Client: Which surface of the target does this nanobody cover?

Consultant: The target is a cupin domain-containing protein from Pseudomonadota, and the modelled site spans several strands and their neighbouring loops. All structures and binding effects here are computed predictions, with no experimental measurements behind them.

Client: Here is the target: MSNLFDDLPRQADAELFTELLARDGLRIERIVSTGQSTPADQPYDQEHDEWVLLVKGAARLWIEGDGERDLRPGDHLLIPARRRHRVLWTPPDEPTVWLAIHLG

And the starting nanobody: QVQLVESGGGLVQPGGSLRLSCAASGFIVYSYEMYWVRQAPGKGPEWLSHMGAFSNSIKYTDSVKGRFTISRDNAKNTLYLQMNSLKPDDTAVYYCVALNSGILPKYYWGQGTQVTVSS

Predicted structure:
């Protein structure tokens, strides 16, 4: 048995990724952010849907076609295949914990 | 720990062929976006080929279409680049690149393998 809040750093140099489950057509991971954001100038093309849940912390997210959104714990969304998006901000002084499900 | 280790580079004459391998550990190759990228001396990186996560979708840049073939062996957790009809302009360090795509994308790069095409 494990908990998404086990071993959370208060700060880290980069996002922390922990794979929780991987099967054909499915990957589930925990992501921990401590103030990192998505660079605006990198090309991004993903061919699968991703479902995300913000479990702890906060974030501001931009999704092409939808605009900017503020996320709080319990908020979830589907990021459709081939939809560009960026995490614009997460708090630098506390962990933000995401659960991500990649659907192939 | 995500790791990518390229192999199969070397010296080859123009018109020759090489097959590059990229052994992946710490993730399932099928579940990440996979790329081959090369960097020639004094030039910026050139993104050559892409294989989509959970997908058989494949893309190539124009300079290598018809000569290079990306493939994936999920049982060996390995990505390949078959390079045919090699030209001196193909001389570069070749990198395997994996993208953990999604809400917070993260790129992982291998150490690279040198390919030299020369008479």
């Amino acid at each position: 048995m494990s908990n998404l809040f086990d071993d959370l750093p208060r700060q880290a140099d980069a996002e922390l990724f922990t794979e929780l489950l991987a099967r054909d057509g499915l990957r589930i991971e925990r992501i921990v952010s401590t103030g990192q954001s998505t660079p605006a100038d990198q090309p991004y093309d993903q061919e699968h849907d991703e479902w995300v849940l913000l479990v702890k912390g906060a974030a501001r997210l931009w999704i092409e076609g939808d605009g900017e959104r503020d996320l709080r714990p319990g908020d979830h969304l589907l990021i459709p295949a081939r939809r560009r998006h960026r995490v614009l901000w997460t708090p630098p002084d506390e962990p933000t914990v995401w659960l991500a499900i990649h659907l192939g | 720990q995500v790791q990518l280790v390229e192999s199969g580079g070397g010296l080859v004459q123009p018109g020759g062929s090489l097959r590059l391998s990229c052994a992946a550990s710490g993730f399932i190759v099928y579940s990440y976006e996979m790329y081959w990228v090369r960097q020639a001396p004094g030039k910026g990186p050139e993104w050559l080929s892409h294989m989509g996560a959970f997908s058989n979708s494949i893309k190539y840049t124009d300079s290598v279409k018809g000569r290079f073939t990306i493939s994936r062996d999920n049982a060996k957790n390995t990505l390949y680049l078959q390079m045919n009809s090699l030209k001196p302009d193909d001389t570069a360090v070749y990198y395997c690149v994996a993208l953990n795509s999604g809400i917070l994308p993260k790129y992982y790069w291998g150490q690279g393998t040198q390919v030299t095409v020369s008479s």

Numbering runs sequentially along each chain, without an antibody scheme. What does N100E in the binder's CDR3 do?

Consultant: It ranks lower. Neither version has a reliable pose, so contacts cannot explain why. The start remains the template, the best design so far, on which each round builds.

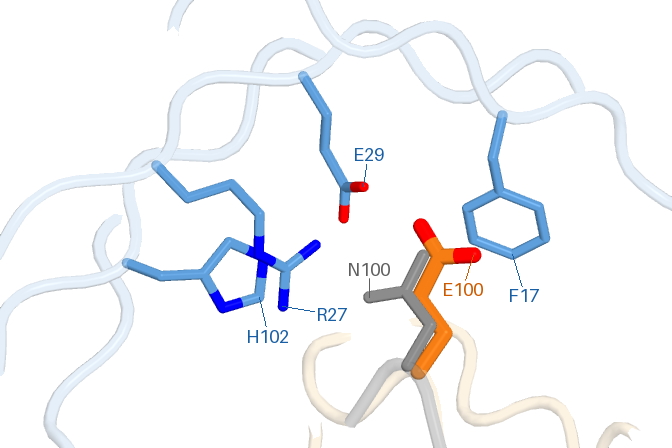
N100E, with the old side chain gray, the new one orange, and target F17, R27, E29 and H102 blue. These views use one predicted model apiece and draw its polar contacts as dashes; a bond that most other predictions lack is treated as absent in the text.

Client: And I28T in CDR1?

Consultant: Predicted affinity is higher, and T28 enters the template. The binder now has a defined pose, with T28 hydrogen bonding to target E19 through both backbone and side chain and resting against A22. A hydroxyl plausibly suits that carboxylate better than isoleucine's hydrocarbon.

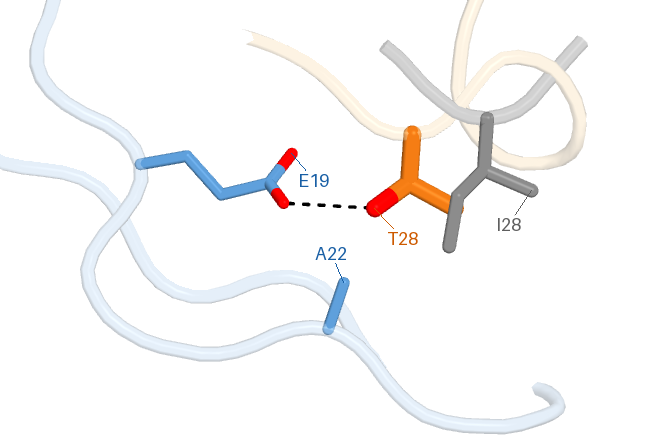
I28T beside target E19 and A22.

Client: What about L104R with Y108S in CDR3?

Consultant: The pair brings a predicted loss. L104 lies against target E15, F17 and V87, while Y108 grazes F17; afterwards the pose is uncertain. Arginine may be unsuited to that largely nonpolar patch, but either substitution could be responsible.

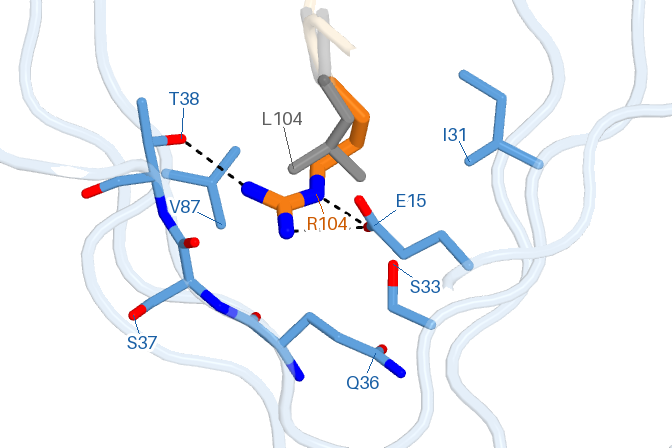
L104R with target E15, I31, S33 and V87.

Client: How does G102L in CDR3 fare?

Consultant: It ranks far lower. The glycine lightly brushes target Y44, Q46, E50, H85 and H102, and the leucine variant cannot be placed reliably. There is probably too little room for a branched side chain.

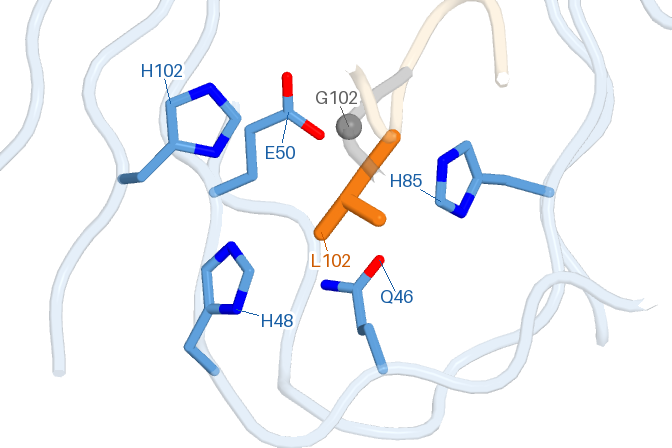
G102L among target Q46, H48, E50, H85 and H102.

Client: And S31R in CDR1?

Consultant: It is expected to reduce affinity greatly. S31 lies against target R27 and hydrogen bonds to it through backbone and side chain. Arginine leaves no dependable pose, perhaps because it brings bulk and positive charge beside another arginine.

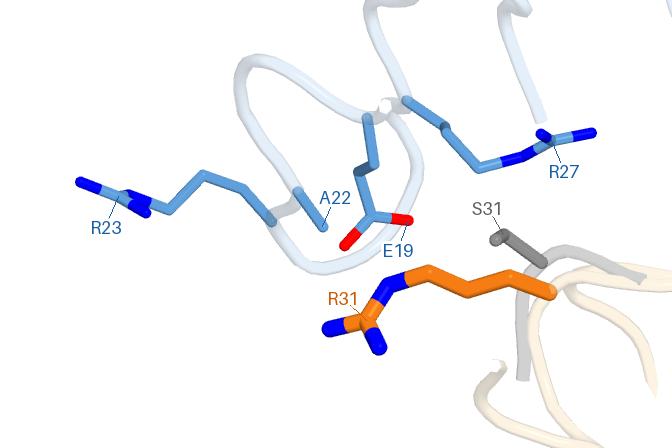
S31R near target E19, A22, R23 and R27.

Client: What happens with S101V and L104A in CDR3?

Consultant: Predicted affinity is lower. In the template, S101 touches target Y44 and L104 covers E15, F17 and V87; the variant's placement is unresolved. Alanine offers less nonpolar surface, though valine's share of the loss is unknown.

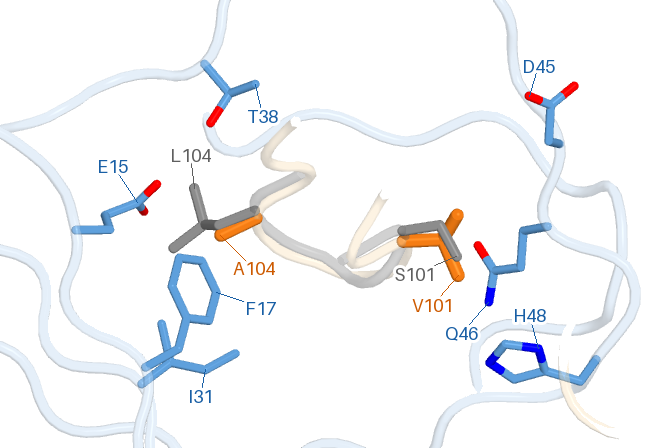
S101V and L104A with target E15, F17, D45 and Q46.

Client: What about S31T?

Consultant: That is a predicted gain, and T31 joins the template. It keeps serine's hydrogen bonds and packing with target R27. The added methyl may steady that geometry, but the unchanged contacts do not explain the improvement.

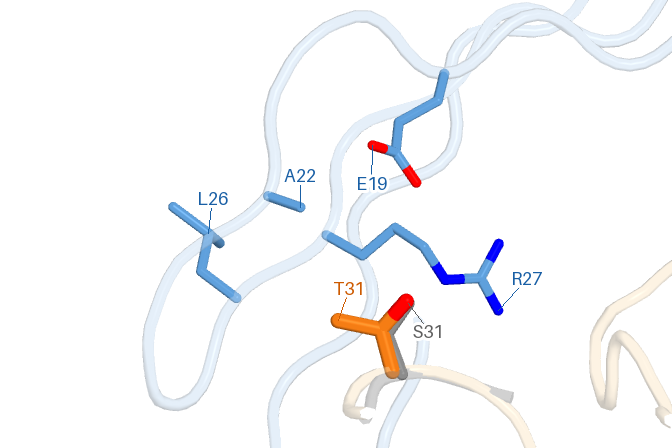
S31T near target E19, A22, L26 and R27.

Client: And Y30S next door?

Consultant: Predicted affinity is about unchanged, so Y30 stays. Tyrosine touches and hydrogen bonds to target D24, whereas serine makes no lasting contact. That interaction apparently contributes little.

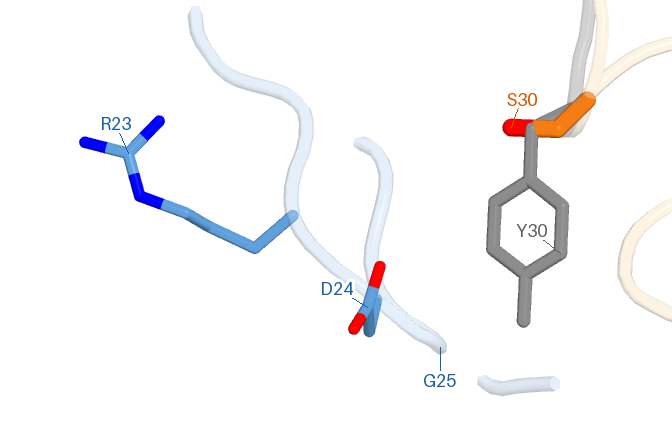
Y30S beside target R23, D24 and G25.

Client: How does G102A compare?

Consultant: It ranks lower. In this template, the glycine backbone hydrogen bonds to target H85. Alanine trades that bond for glancing contacts, including target E29, E50 and H85. Binder I103 also loses target E50, and binder L104 loses F17 while gaining S37. Even a methyl seems to shift the loop.

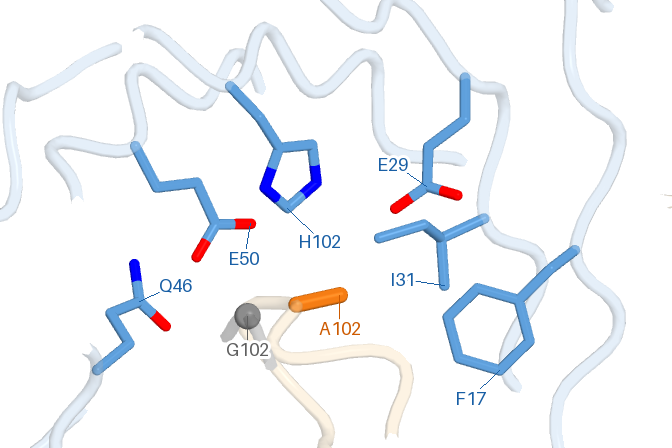
G102A among target F17, E29, I31, Q46, E50 and H102.

Client: What about Y32L in CDR1 with F54R in CDR2?

Consultant: The predicted loss is large. Y32 leans on target R27, and F54 nestles against target G25, L26, R27, H48, H102 and G104. Without both rings, no convincing pose emerges. Lost aromatic packing or repulsion from R27 could be the cause, and this round cannot separate the substitutions.

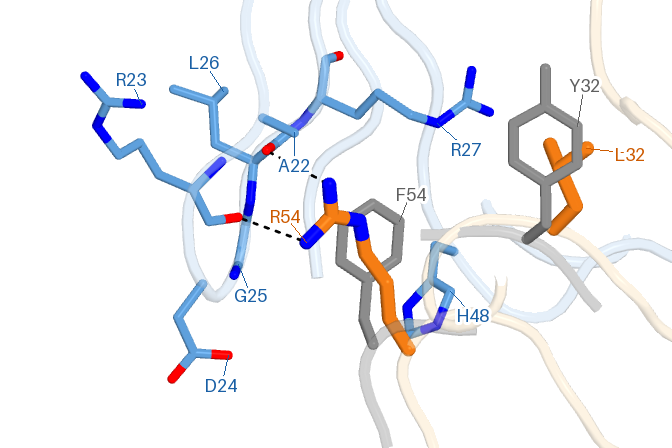
Y32L and F54R with target G25, L26, R27 and H48.

Client: And S101Y?

Consultant: It ranks about level, so the template stands. Serine's contact with target Y44 gives way to packing against P43, Q46 and H48 and a backbone hydrogen bond to target H102. Binder E33 also reaches Q46. More contacts need not mean higher predicted affinity.

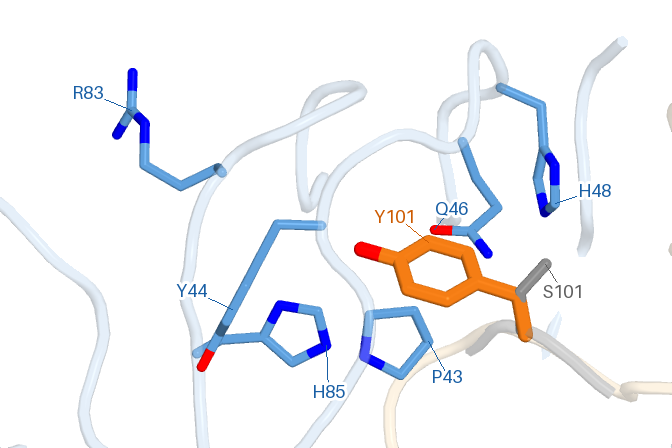
S101Y near target P43, Y44, Q46 and H48.

Client: What does Y30T do?

Consultant: No real change in affinity is expected, and Y30 remains. Like serine, threonine gives up the hold on target D24 without finding another steady partner, again suggesting a tolerant position.

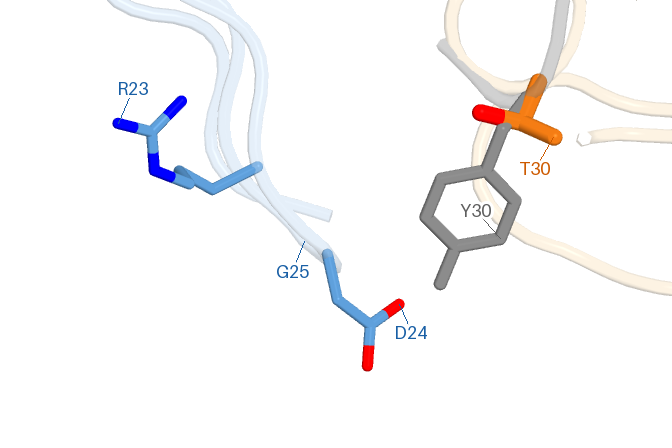
Y30T beside target R23, D24 and G25.

Client: How about S101N with L104F?

Consultant: Together they are expected to enhance affinity, and both enter the template. Binder residue 101 moves its contact from target Y44 to Q46. F104 keeps leucine's current partners, target E15, F17, V87 and W98, and adds I31 and S33. The larger ring may fill this mostly hydrophobic patch better, although neither substitution is tested alone.

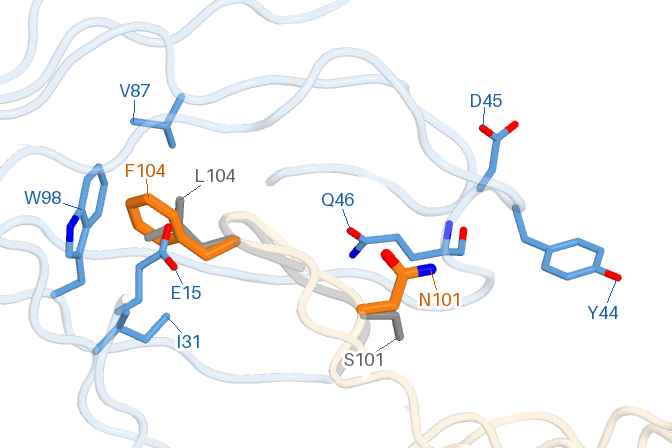
S101N and L104F with target I31, Y44, Q46, V87 and W98.

Client: And G102H in the binder?

Consultant: Predicted affinity is far lower. Glycine's backbone bonds to target H85, while the histidine variant has no trustworthy pose. As with leucine, crowding is the likely reason.

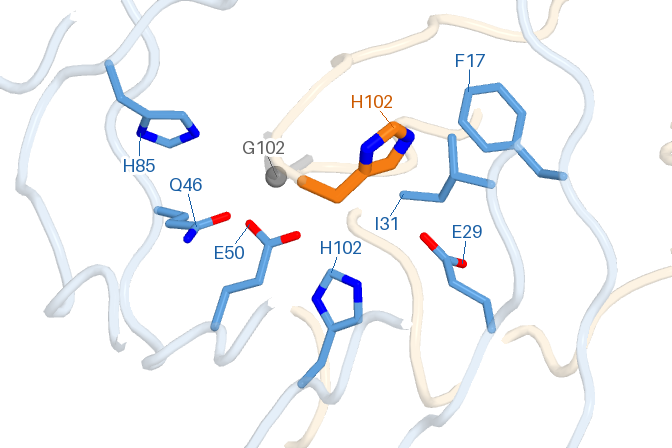
G102H among target E29, Q46, E50, H85 and H102.

Client: What about P105Q in CDR3?

Consultant: It ranks higher and becomes the template. Proline has no persistent target contact, whereas glutamine lies against target Y44. Its longer reach may help, as may releasing proline's constraint on the backbone.

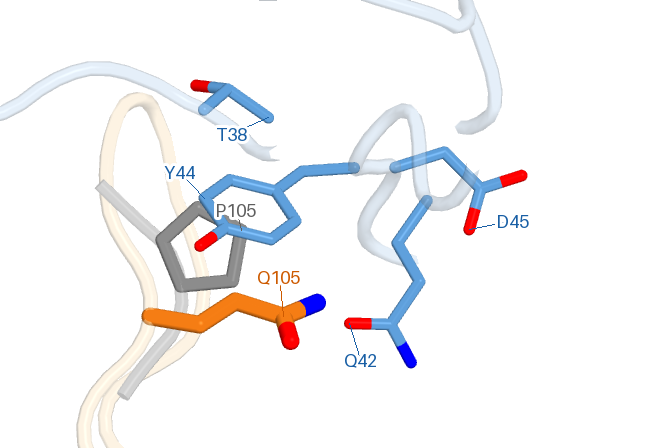
P105Q near target T38, Q42, Y44 and D45.

Client: And K106R beside it?

Consultant: The ranking hardly moves, so K106 stays. Both side chains lie along target F17. Arginine adds a hydrogen bond to the backbone of target E15, with no evident benefit.

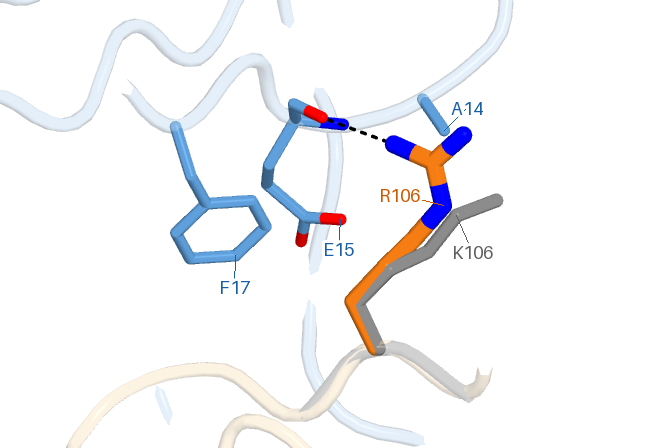
K106R beside target A14, E15 and F17.

Client: How do G102S and K106G fare together?

Consultant: They give a predicted loss. Serine replaces the backbone bond to target H85 with hydrogen bonds to E29 and E50, while G106 only skims target F17. Binder I103 loses E50, as it does with G102A, and binder F104 picks up target S33. Loop displacement, lost lysine packing or both may outweigh the new bonds.

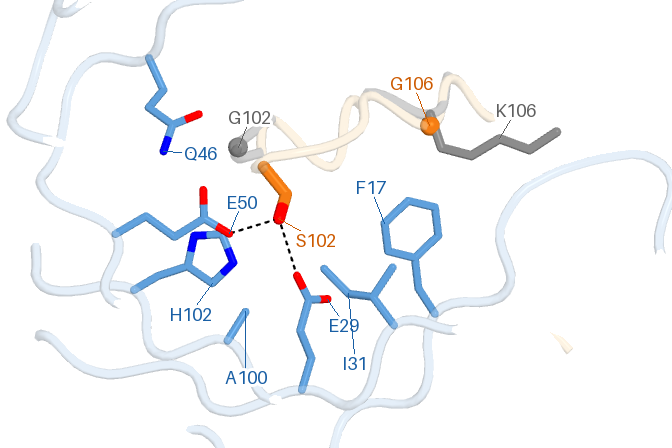
G102S and K106G with target F17, E29, E50 and H102.

Client: What does Y108K in CDR3 do?

Consultant: It is expected to reduce affinity. Tyrosine only grazes target F17 and lysine has no stable contact, so the interface offers little explanation.

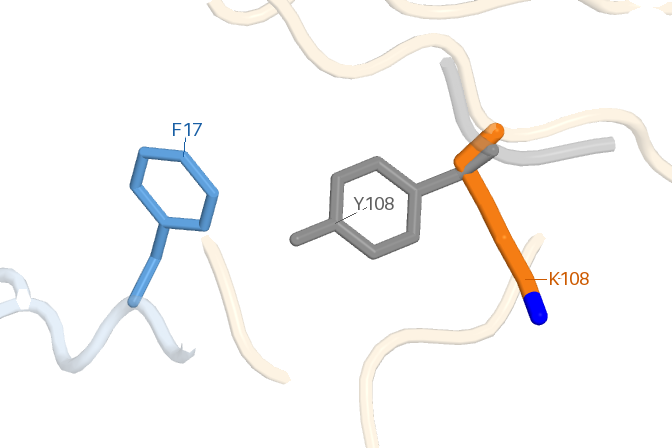
Y108K near target F17.

Client: Which design is best overall?

Consultant: The template carrying I28T, S31T, S101N, L104F and P105Q. It ranks far higher than the start, and its interface is predicted with confidence.

Its sequence is: QVQLVESGGGLVQPGGSLRLSCAASGFTVYTYEMYWVRQAPGKGPEWLSHMGAFSNSIKYTDSVKGRFTISRDNAKNTLYLQMNSLKPDDTAVYYCVALNNGIFQKYYWGQGTQVTVSS

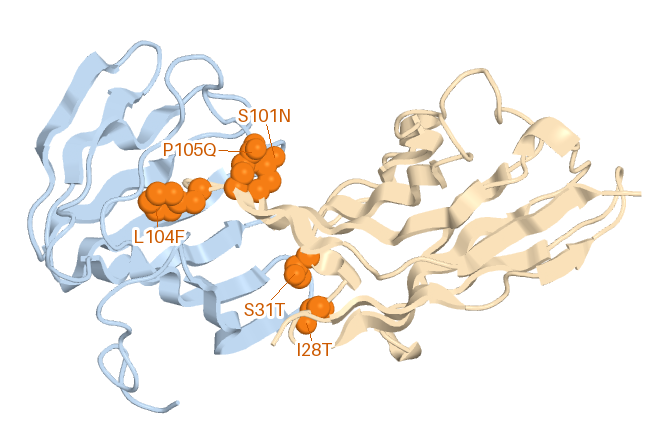
The final complex, with the target pale blue, the binder pale orange and the side chains that differ from the start as orange spheres.

Client: So what does this target want from a binder?

Consultant: In CDR1, the predictions favor small hydroxyl-bearing side chains, with threonine at 28 and 31 bonding to target E19 and R27. They also favor keeping the binder's aromatic pair, Y32 and F54, around R27.

In CDR3, the preferred design has N100 bonding to target R27 and E29, and glycine at 102 offering its backbone to target H85. Hydrophobic side chains follow: I103 against target V52, L61, I79, V87 and W98, and F104 against target F17, I31, V87 and W98. Neutral amides flank them, with N101 bonding to the backbone of target D45 and Q105 resting on target Y44. Lysine or arginine at 106 covers F17.

Binder position 30 tolerates smaller polar residues. The predictions argue against any side chain at 102, especially a bulky one, and against arginine at 31, glutamate at 100 and lysine at 108. Arginine at 54 and arginine or alanine at 104 also look unfavorable, though that evidence comes only from paired substitutions.